Q: The target is a transglutaminase-like domain-containing protein from Enterobacterales: MKNLINDVATEARALLNGILADCDTDDTTGTCLFASLLLARLAHSKGLLAVIRGGDGKADGGLFTIHGGYGHYWCEISINDELHIVDISADQFGFEGVIVKSINEAEGWPRYIPGNQDVVNAGVEELFNHGY

The starting binder is a nanobody: EVQLLESGGGEVQPGGSLRLSCAASGFDFDYYTMSWYRQAPGKQREWVSTIHLFGIIRYAESVKGRFTISRDNAKNTLYLQMSSLRAEDTAVYYCAKVAFLSWRDESKVSSWGQGTLVTVKP

Here is the predicted structure of the unmutated complex.
Amino acid sequence: MKNLINDVATEARALLNGILADCDTDDTTGTCLFASLLLARLAHSKGLLAVIRGGDGKADGGLFTIHGGYGHYWCEISINDELHIVDISADQFGFEGVIVKSINEAEGWPRYIPGNQDVVNAGVEELFNHGY
Amino acid sequence: EVQLLESGGGEVQPGGSLRLSCAASGFDFDYYTMSWYRQAPGKQREWVSTIHLFGIIRYAESVKGRFTISRDNAKNTLYLQMSSLRAEDTAVYYCAKVAFLSWRDESKVSSWGQGTLVTVKP
Repeated sequence: MKNLINDVATEARALLNGILADCDTDDTTGTCLFASLLLARLAHSKGLLAVIRGGDGKADGGLFTIHGGYGHYWCEISINDELHIVDISADQFGFEGVIVKSINEAEGWPRYIPGNQDVVNAGVEELFNHGY
Repeated sequence: EVQLLESGGGEVQPGGSLRLSCAASGFDFDYYTMSWYRQAPGKQREWVSTIHLFGIIRYAESVKGRFTISRDNAKNTLYLQMSSLRAEDTAVYYCAKVAFLSWRDESKVSSWGQGTLVTVKP
């Protein structure tokens, strides 16, 4: 079951890398919302439930490291009622390009704290309406 | 190798209709935004319409209500249905593969077709 989430994340990252290569880069900086939407679409096509999460890296959630917090987007993907954090763009912060963590794992870096979901959902709608 | 092959251009009288097609290959068509651009003789290429990978559609103001963009992901094909054609629509029409969700921004086009000529006779 965890293998399916890893497979989906790996496939989504490969799609993202192809799109980045079309822009003559392998740098994921500034692509995290698009990356999360791409991952969510692929997860949905495989019958998995995926939710976009995010935060500003300050008082309203985000991705946290030993060096501080960052604004970021990622997915929560559920399988057999078990939630996983899945992130295909954390390499912009010096981590692996694909991260899969059980939500019950509280230890280790990076740490993911969901911010206000209404703010996240508004960001998704803004991206759809105004492009990227 | 990415290929975008336009077809369906030709001559038409004012008020007429044409349907352009763009057969795509060499990439995962379903996961790319697609656009139509056009270039009239002696003018800069201009954006016409975009359909992005999540289904949102945009049109240039000059073509709204007359042109309809669509895609068939099963056939890897992009379409432009043009109606109520006018002399100012005369141009070479280009299919464009676009990264991410951009529209109107030619700098985000990663691949172009060869174009198909549409001529609207005066």

How does it sit?

A: All structures and outcomes here are computed, not measured. Numbering runs sequentially along each chain, with no antibody scheme.

In the binder's CDR1, Tyr31 lies against target Leu15, Leu38 and Arg41, and Tyr32 against Ile19 and Asp22, all in helices. CDR2's Phe54 meets target Leu37, Arg41 and Phe128. In CDR3, Lys97 forms a salt bridge with target Asp22, while binder Phe100 and Leu101 both reach target Phe34.

Q: Binder Asp30 has a backbone hydrogen bond to target Arg41, and binder Trp103 grazes target Asn129, His130 and Gly131. With p.Asp30Glu and p.Trp103Phe, does the binder hold on any differently?

A: Yes, its predicted hold is far weaker. No reliable pose emerges, so contacts cannot explain why. The starting design remains the baseline.

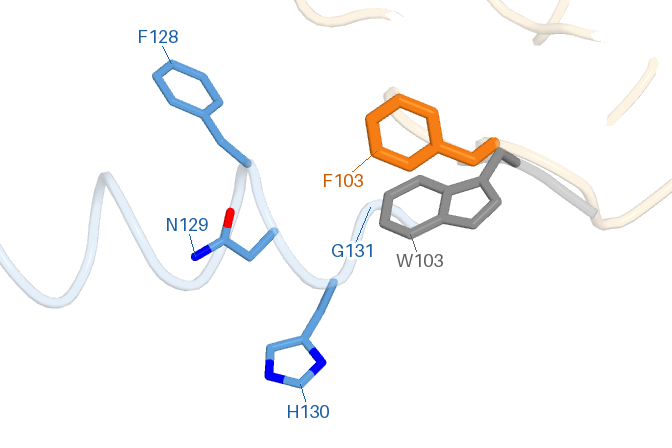
Binder p.Trp103Phe, old side chain gray and new orange, beside target Phe128, Asn129, His130 and Gly131 in blue. Throughout, dashed lines are the polar contacts of just the one model drawn; only those that persist from model to model count as bonds in the text.

Q: Binder Arg58 hydrogen-bonds to target Asn129's backbone. Binder Ala99 skims target Ile19 and Cys23, which binder Phe100 contacts along with Thr31, Phe34 and Tyr132. Do p.Arg58His, p.Ala99Pro and p.Phe100Leu reduce affinity?

A: Yes, predicted affinity falls sharply, and the baseline stays. The binder cannot be placed with confidence, and no single mutation can be blamed.

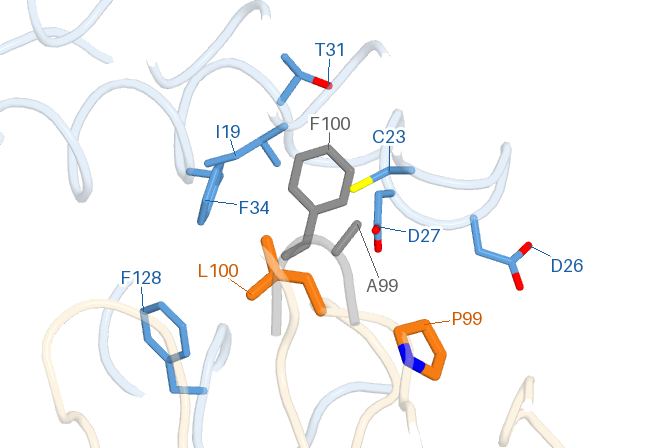
Binder p.Phe100Leu and p.Ala99Pro near target Ile19, Cys23, Thr31 and Phe34.

Q: Would p.Tyr31Ile and p.Trp103Tyr disrupt binding? The old tyrosine rests on target Leu15, Leu38 and Arg41, and the tryptophan brushes target Asn129 through Gly131.

A: Yes, modelled binding is severely disrupted, with no dependable pose, and neither is kept. Isoleucine may cover the target's leucines less well than an aromatic ring, though its effect is not isolated.

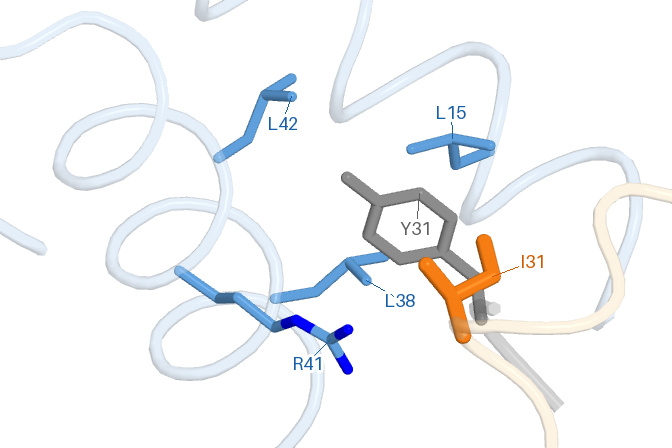
Binder p.Tyr31Ile, laid onto the earlier pose, with target Leu15, Leu38, Arg41 and Leu42.

Q: Binder Ala99 only skims target Ile19 and Cys23, as binder Trp103 does target Asn129 through Gly131. Is p.Ala99Pro with p.Trp103Phe a gain or a loss?

A: A predicted gain, making this the baseline. Binder Pro99 settles against target Cys23, while binder Phe103 grazes target Asn129 and Gly131. Binder Leu53 and Phe54 both gain contact with target Phe34. Proline restricts the backbone and may steady CDR3, but each mutation has also appeared in a losing variant, so context seems to matter.

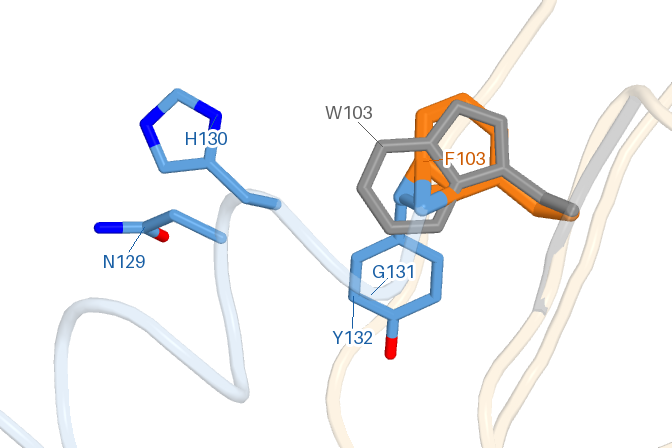
Binder p.Trp103Phe beside target Asn129, His130, Gly131 and Tyr132.

Q: Binder His52 just reaches target Phe128, and binder Phe100 now covers target Ile19, Leu20, Cys23 and Phe34. With p.His52Asn and p.Phe100Leu, is binding increased, decreased or unchanged?

A: Increased, by prediction, and both join the baseline. Binder Asn52 has no lasting contact, and binder Leu100 fits against target Ile19, Cys23, Phe34 and Tyr132. Binder Arg58 gains a hydrogen bond to target Phe128's backbone, while binder Phe54 leaves target Phe34. Leucine may suit this hydrophobic patch with less bulk, though either mutation could be responsible.

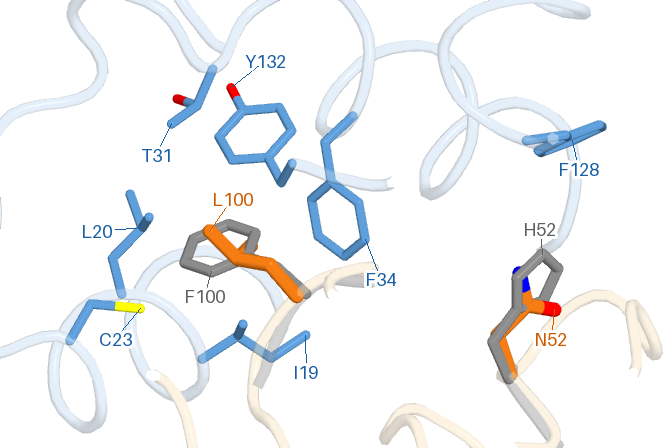
Binder p.Phe100Leu and p.His52Asn with target Ile19, Cys23, Phe34, Phe128 and Tyr132.

Q: Binder Leu53 rests on target Phe34, and binder Ser102 brushes target Gly131 and Tyr132. Do p.Leu53Ala and p.Ser102Phe change the hold?

A: Yes, the predicted hold weakens, so the baseline stands. Binder Ala53 has a backbone hydrogen bond to target Arg41, binder Phe102 meets target Tyr132, and binder Phe54 regains target Phe34. Losing leucine's packing, plus binder Arg58's bond to target Phe128, may outweigh those additions.

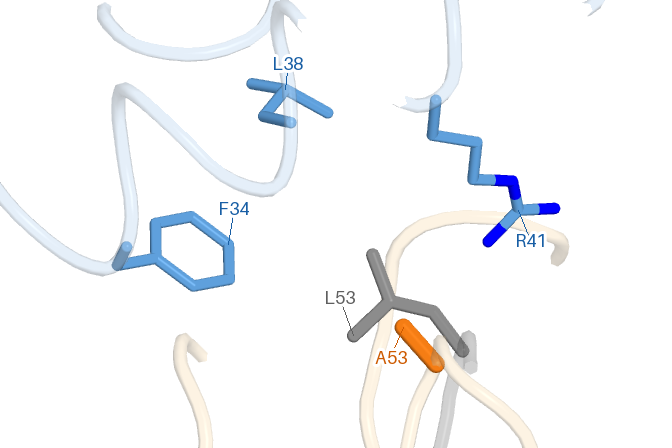
Binder p.Leu53Ala beside target Phe34, Leu38 and Arg41.

Q: Binder Asp30 has its backbone bond to target Arg41, binder Phe103 lies on target His130, and binder Ser110 grazes target Asp22. Do p.Asp30Trp, p.Phe103Leu and p.Ser110Asn lower affinity?

A: Yes, computed affinity drops greatly, and none is kept. Without a trustworthy pose, the cause stays open.

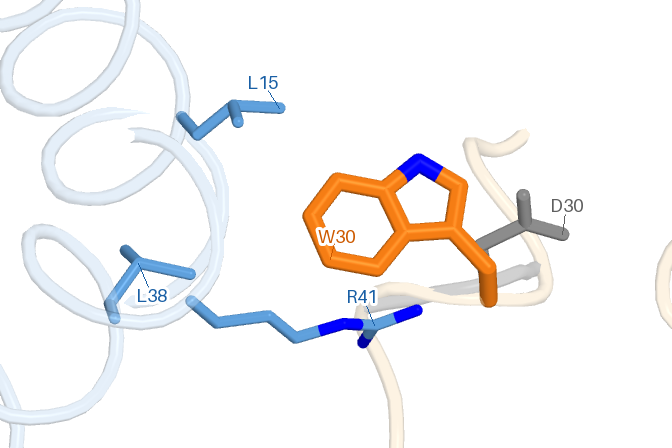
Binder p.Asp30Trp, laid onto the earlier pose, with target Leu15, Leu38 and Arg41.

Q: Would p.Asp30Glu, p.Tyr31Trp and p.Arg58His disrupt binding? The aspartate has that backbone bond, the tyrosine covers target Leu15, Leu38 and Arg41, and binder Arg58 hydrogen-bonds to target Asn129 and Phe128's backbone.

A: No, predicted binding improves, and this becomes the baseline. Binder Glu30 keeps the backbone bond and adds a salt bridge to target Arg41. Binder Trp31 extends the old contacts to target Leu42, and binder His58 retains the bond to target Phe128. Binder Phe54 gains target Phe34 and Leu38, and binder Phe103 gains target Asn129, though binder Asp28 leaves target Leu15.

Glutamate's longer reach toward the positive charge and tryptophan's broader face over the leucines plausibly help, but their contributions cannot be separated.

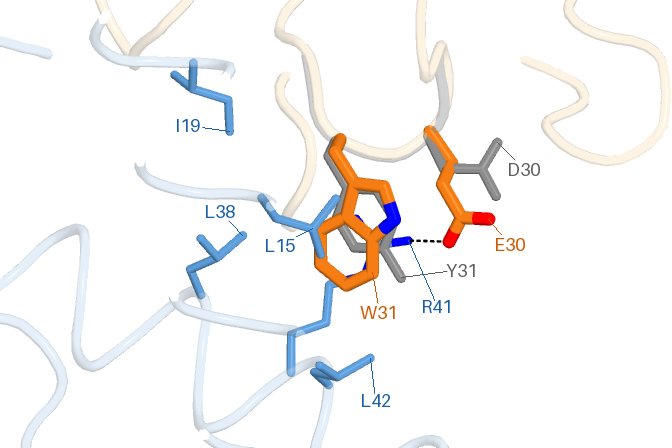
Binder p.Tyr31Trp and p.Asp30Glu with target Leu15, Leu38, Arg41 and Leu42.

Q: Binder Lys108 and Ser110 lightly touch target Thr25 and Asp22, respectively. Is p.Lys108Arg with p.Ser110Gly a gain or a loss?

A: A large predicted loss, with no convincing pose, so the baseline stays. Such faint contacts do not explain it, although glycine might loosen the loop.

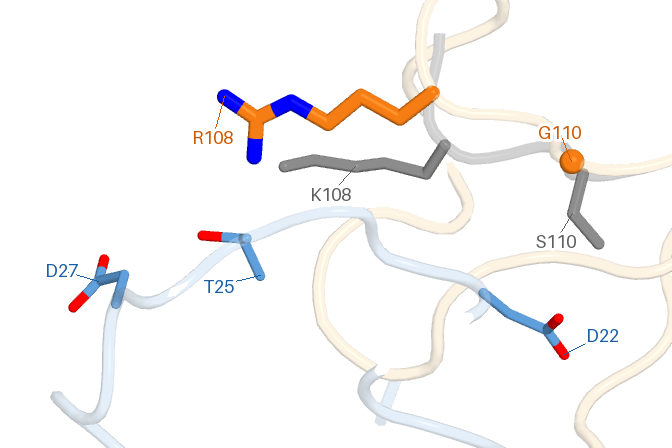
Binder p.Lys108Arg and p.Ser110Gly near target Asp22, Thr25 and Asp27.

Q: Binder Leu100 sits against target Ile19, Cys23 and Phe34, while binder Ser107 has no stable contact. How would you classify p.Leu100Gln with p.Ser107Ile?

A: Predicted binding is greatly decreased, and neither carries forward. The pose shifts, and both new side chains lie on target Tyr132. Despite some added contacts elsewhere, binder Glu30 loses its bonds to target Arg41, and binder Phe54 leaves target Leu38. Polar glutamine probably suits leucine's hydrophobic patch poorly.

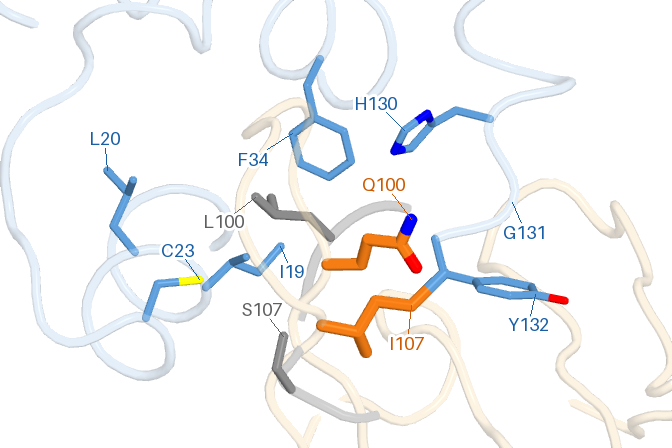
Binder p.Leu100Gln and p.Ser107Ile with target Ile19, Cys23, Phe34 and Tyr132.

Q: Binder Tyr32 contacts target Ile19 and Asp22, binder His58 bonds to target Phe128's backbone, and binder Leu100 occupies that patch. Is the hold different with p.Tyr32Leu, p.His58Phe and p.Leu100Asp?

A: Yes, it is predicted to be much weaker, leaving the baseline unchanged. There is no reliable pose to inspect, but burying aspartate's charge among nonpolar residues would likely be costly.

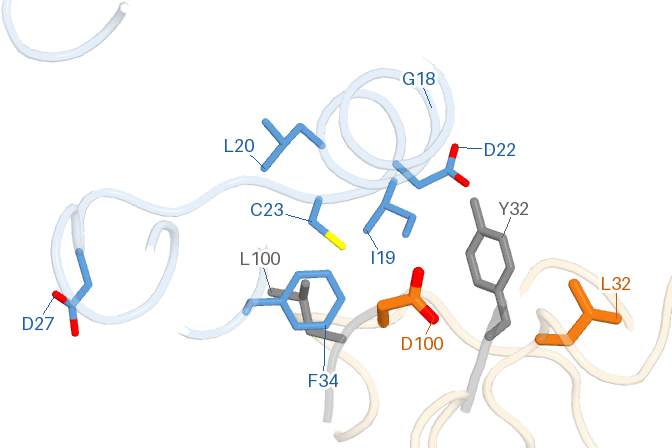
Binder p.Leu100Asp and p.Tyr32Leu near target Ile19, Asp22, Cys23 and Phe34.

Q: Binder Trp31 spans target Leu15, Leu38, Arg41 and Leu42. Binder Leu101 meets target Phe34, Leu127 and Gly131, and binder Ser102 skims target Tyr132. Do p.Trp31Tyr, p.Leu101Phe and p.Ser102His reduce affinity?

A: Yes, expected affinity falls steeply, and none is retained. The binder's placement is uncertain, so crowding by the larger phenylalanine is only a guess.

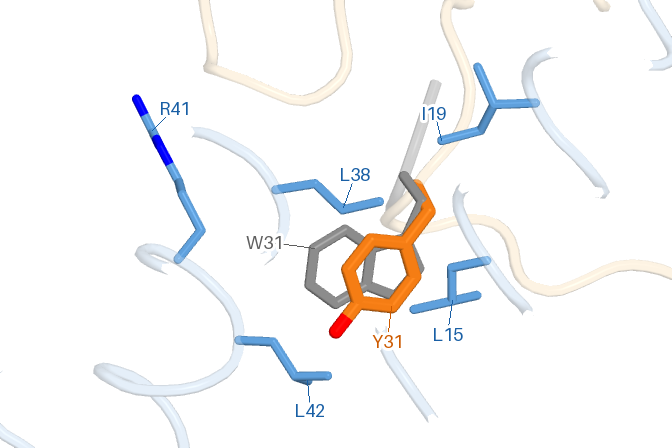
Binder p.Trp31Tyr beside target Leu15, Leu38, Arg41 and Leu42.

Q: Would p.Trp31Tyr, p.Pro99Ala and p.Leu100Phe disrupt binding? On the target, the tryptophan covers Arg41 and nearby leucines, the proline Asp22 and Cys23, and the leucine Ile19, Cys23 and Phe34.

A: Yes, modelled binding suffers badly, so the baseline holds. Binder Tyr31 keeps the same partners and binder Phe100 adds target Leu20 and Tyr132, but binder Ala99 makes only glancing contact. Binder Glu30 loses its backbone bond, and binder Phe54 loses target Phe34 and Leu38. Together, these reversions may seat the neighbouring residues less snugly.

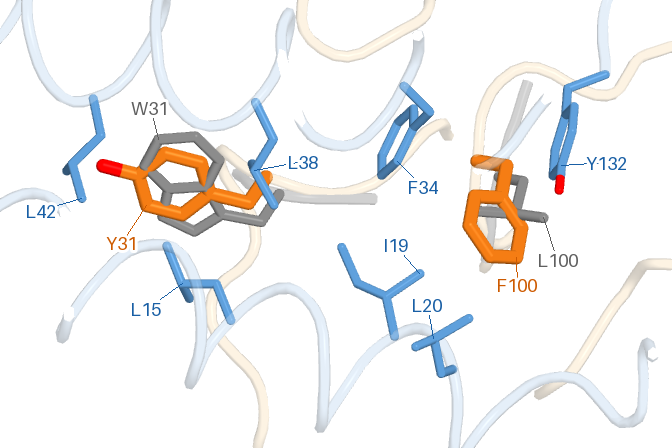
Binder p.Leu100Phe and p.Trp31Tyr with target Leu15, Ile19, Leu20, Phe34 and Leu38.

Q: With binder Leu101 against target Phe34, Leu127 and Gly131, and binder Ser102 grazing target Tyr132, is p.Leu101Phe plus p.Ser102Asn a gain or a loss?

A: A heavy predicted loss, and neither is kept. Binder Phe101 meets target Cys23 and Tyr132 instead, while binder Asn102 finds no steady partner. Binder Leu100 loses target Cys23, and binder His58 switches its hydrogen bond from target Phe128 to Tyr132. The ring may fit leucine's site poorly and displace its neighbour.

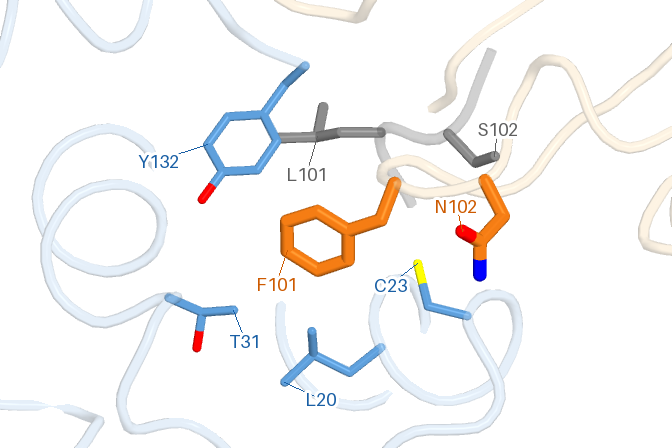
Binder p.Leu101Phe and p.Ser102Asn, the old binder laid onto the new pose, with target Leu20, Cys23, Thr31 and Tyr132.

Q: Binder Trp31 covers target Arg41 and nearby leucines, and binder Tyr32 lies on target Ile19 and Asp22, the latter brushed by binder Ser110. How would you classify p.Trp31Tyr, p.Tyr32Thr and p.Ser110Lys?

A: Computed binding is sharply decreased, and the baseline stays. In a shifted pose, binder Lys110 hydrogen-bonds to target Asp22's backbone and forms a salt bridge with target Asp24. However, binder Thr32 has no lasting contact, and binder Tyr31, Leu100 and Leu101 miss target Leu42, Cys23 and Phe34, respectively. The new charge pair apparently cannot make up for the lost packing.

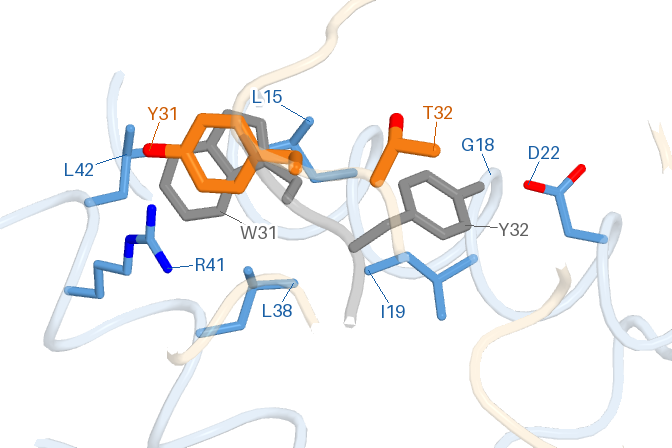
Binder p.Trp31Tyr and p.Tyr32Thr near target Leu15, Ile19, Asp22, Arg41 and Leu42.

Q: Which design is best overall?

A: The one carrying p.Asp30Glu, p.Tyr31Trp, p.His52Asn, p.Arg58His, p.Ala99Pro, p.Phe100Leu and p.Trp103Phe. It has a confidently modelled interface and is predicted to bind far better than the start: EVQLLESGGGEVQPGGSLRLSCAASGFDFEWYTMSWYRQAPGKQREWVSTINLFGIIHYAESVKGRFTISRDNAKNTLYLQMSSLRAEDTAVYYCAKVPLLSFRDESKVSSWGQGTLVTVKP

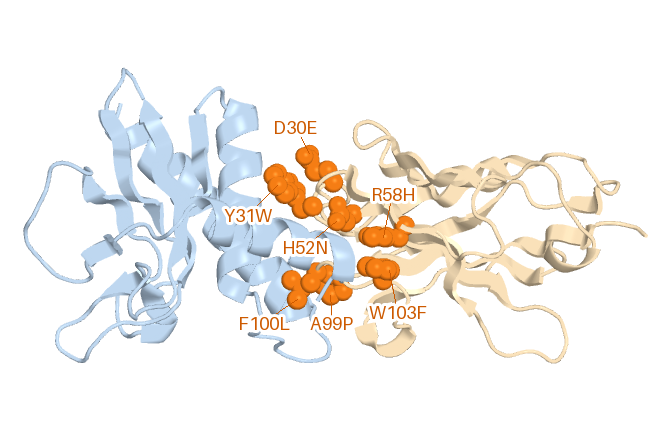
The whole final complex, target pale blue and binder pale orange, with side chains that differ from the start as orange spheres.

Q: What does this target want from a binder?

A: The predictions favor hydrophobic cover of its helices. That means binder Trp31 over target Leu15, Leu38 and Leu42, binder Tyr32 on target Ile19, and binder Leu53, Phe54, Leu100 and Leu101 around target Phe34. Binder Pro99 and Phe103 extend the packing to target Cys23 and to Asn129 through Gly131, respectively.

They also favor matched polar partners: acidic binder Glu30 for target Arg41, basic binder Lys97 for target Asp22, and binder His58 for target Phe128's backbone.

They disfavor variants with a polar or charged residue at binder position 100, phenylalanine at 101, no aromatic ring at 31 or 32, or alanine at 53. These mutations all come in combinations, and several others appear in both gains and losses, so each preference is an inference that depends on the surrounding residues.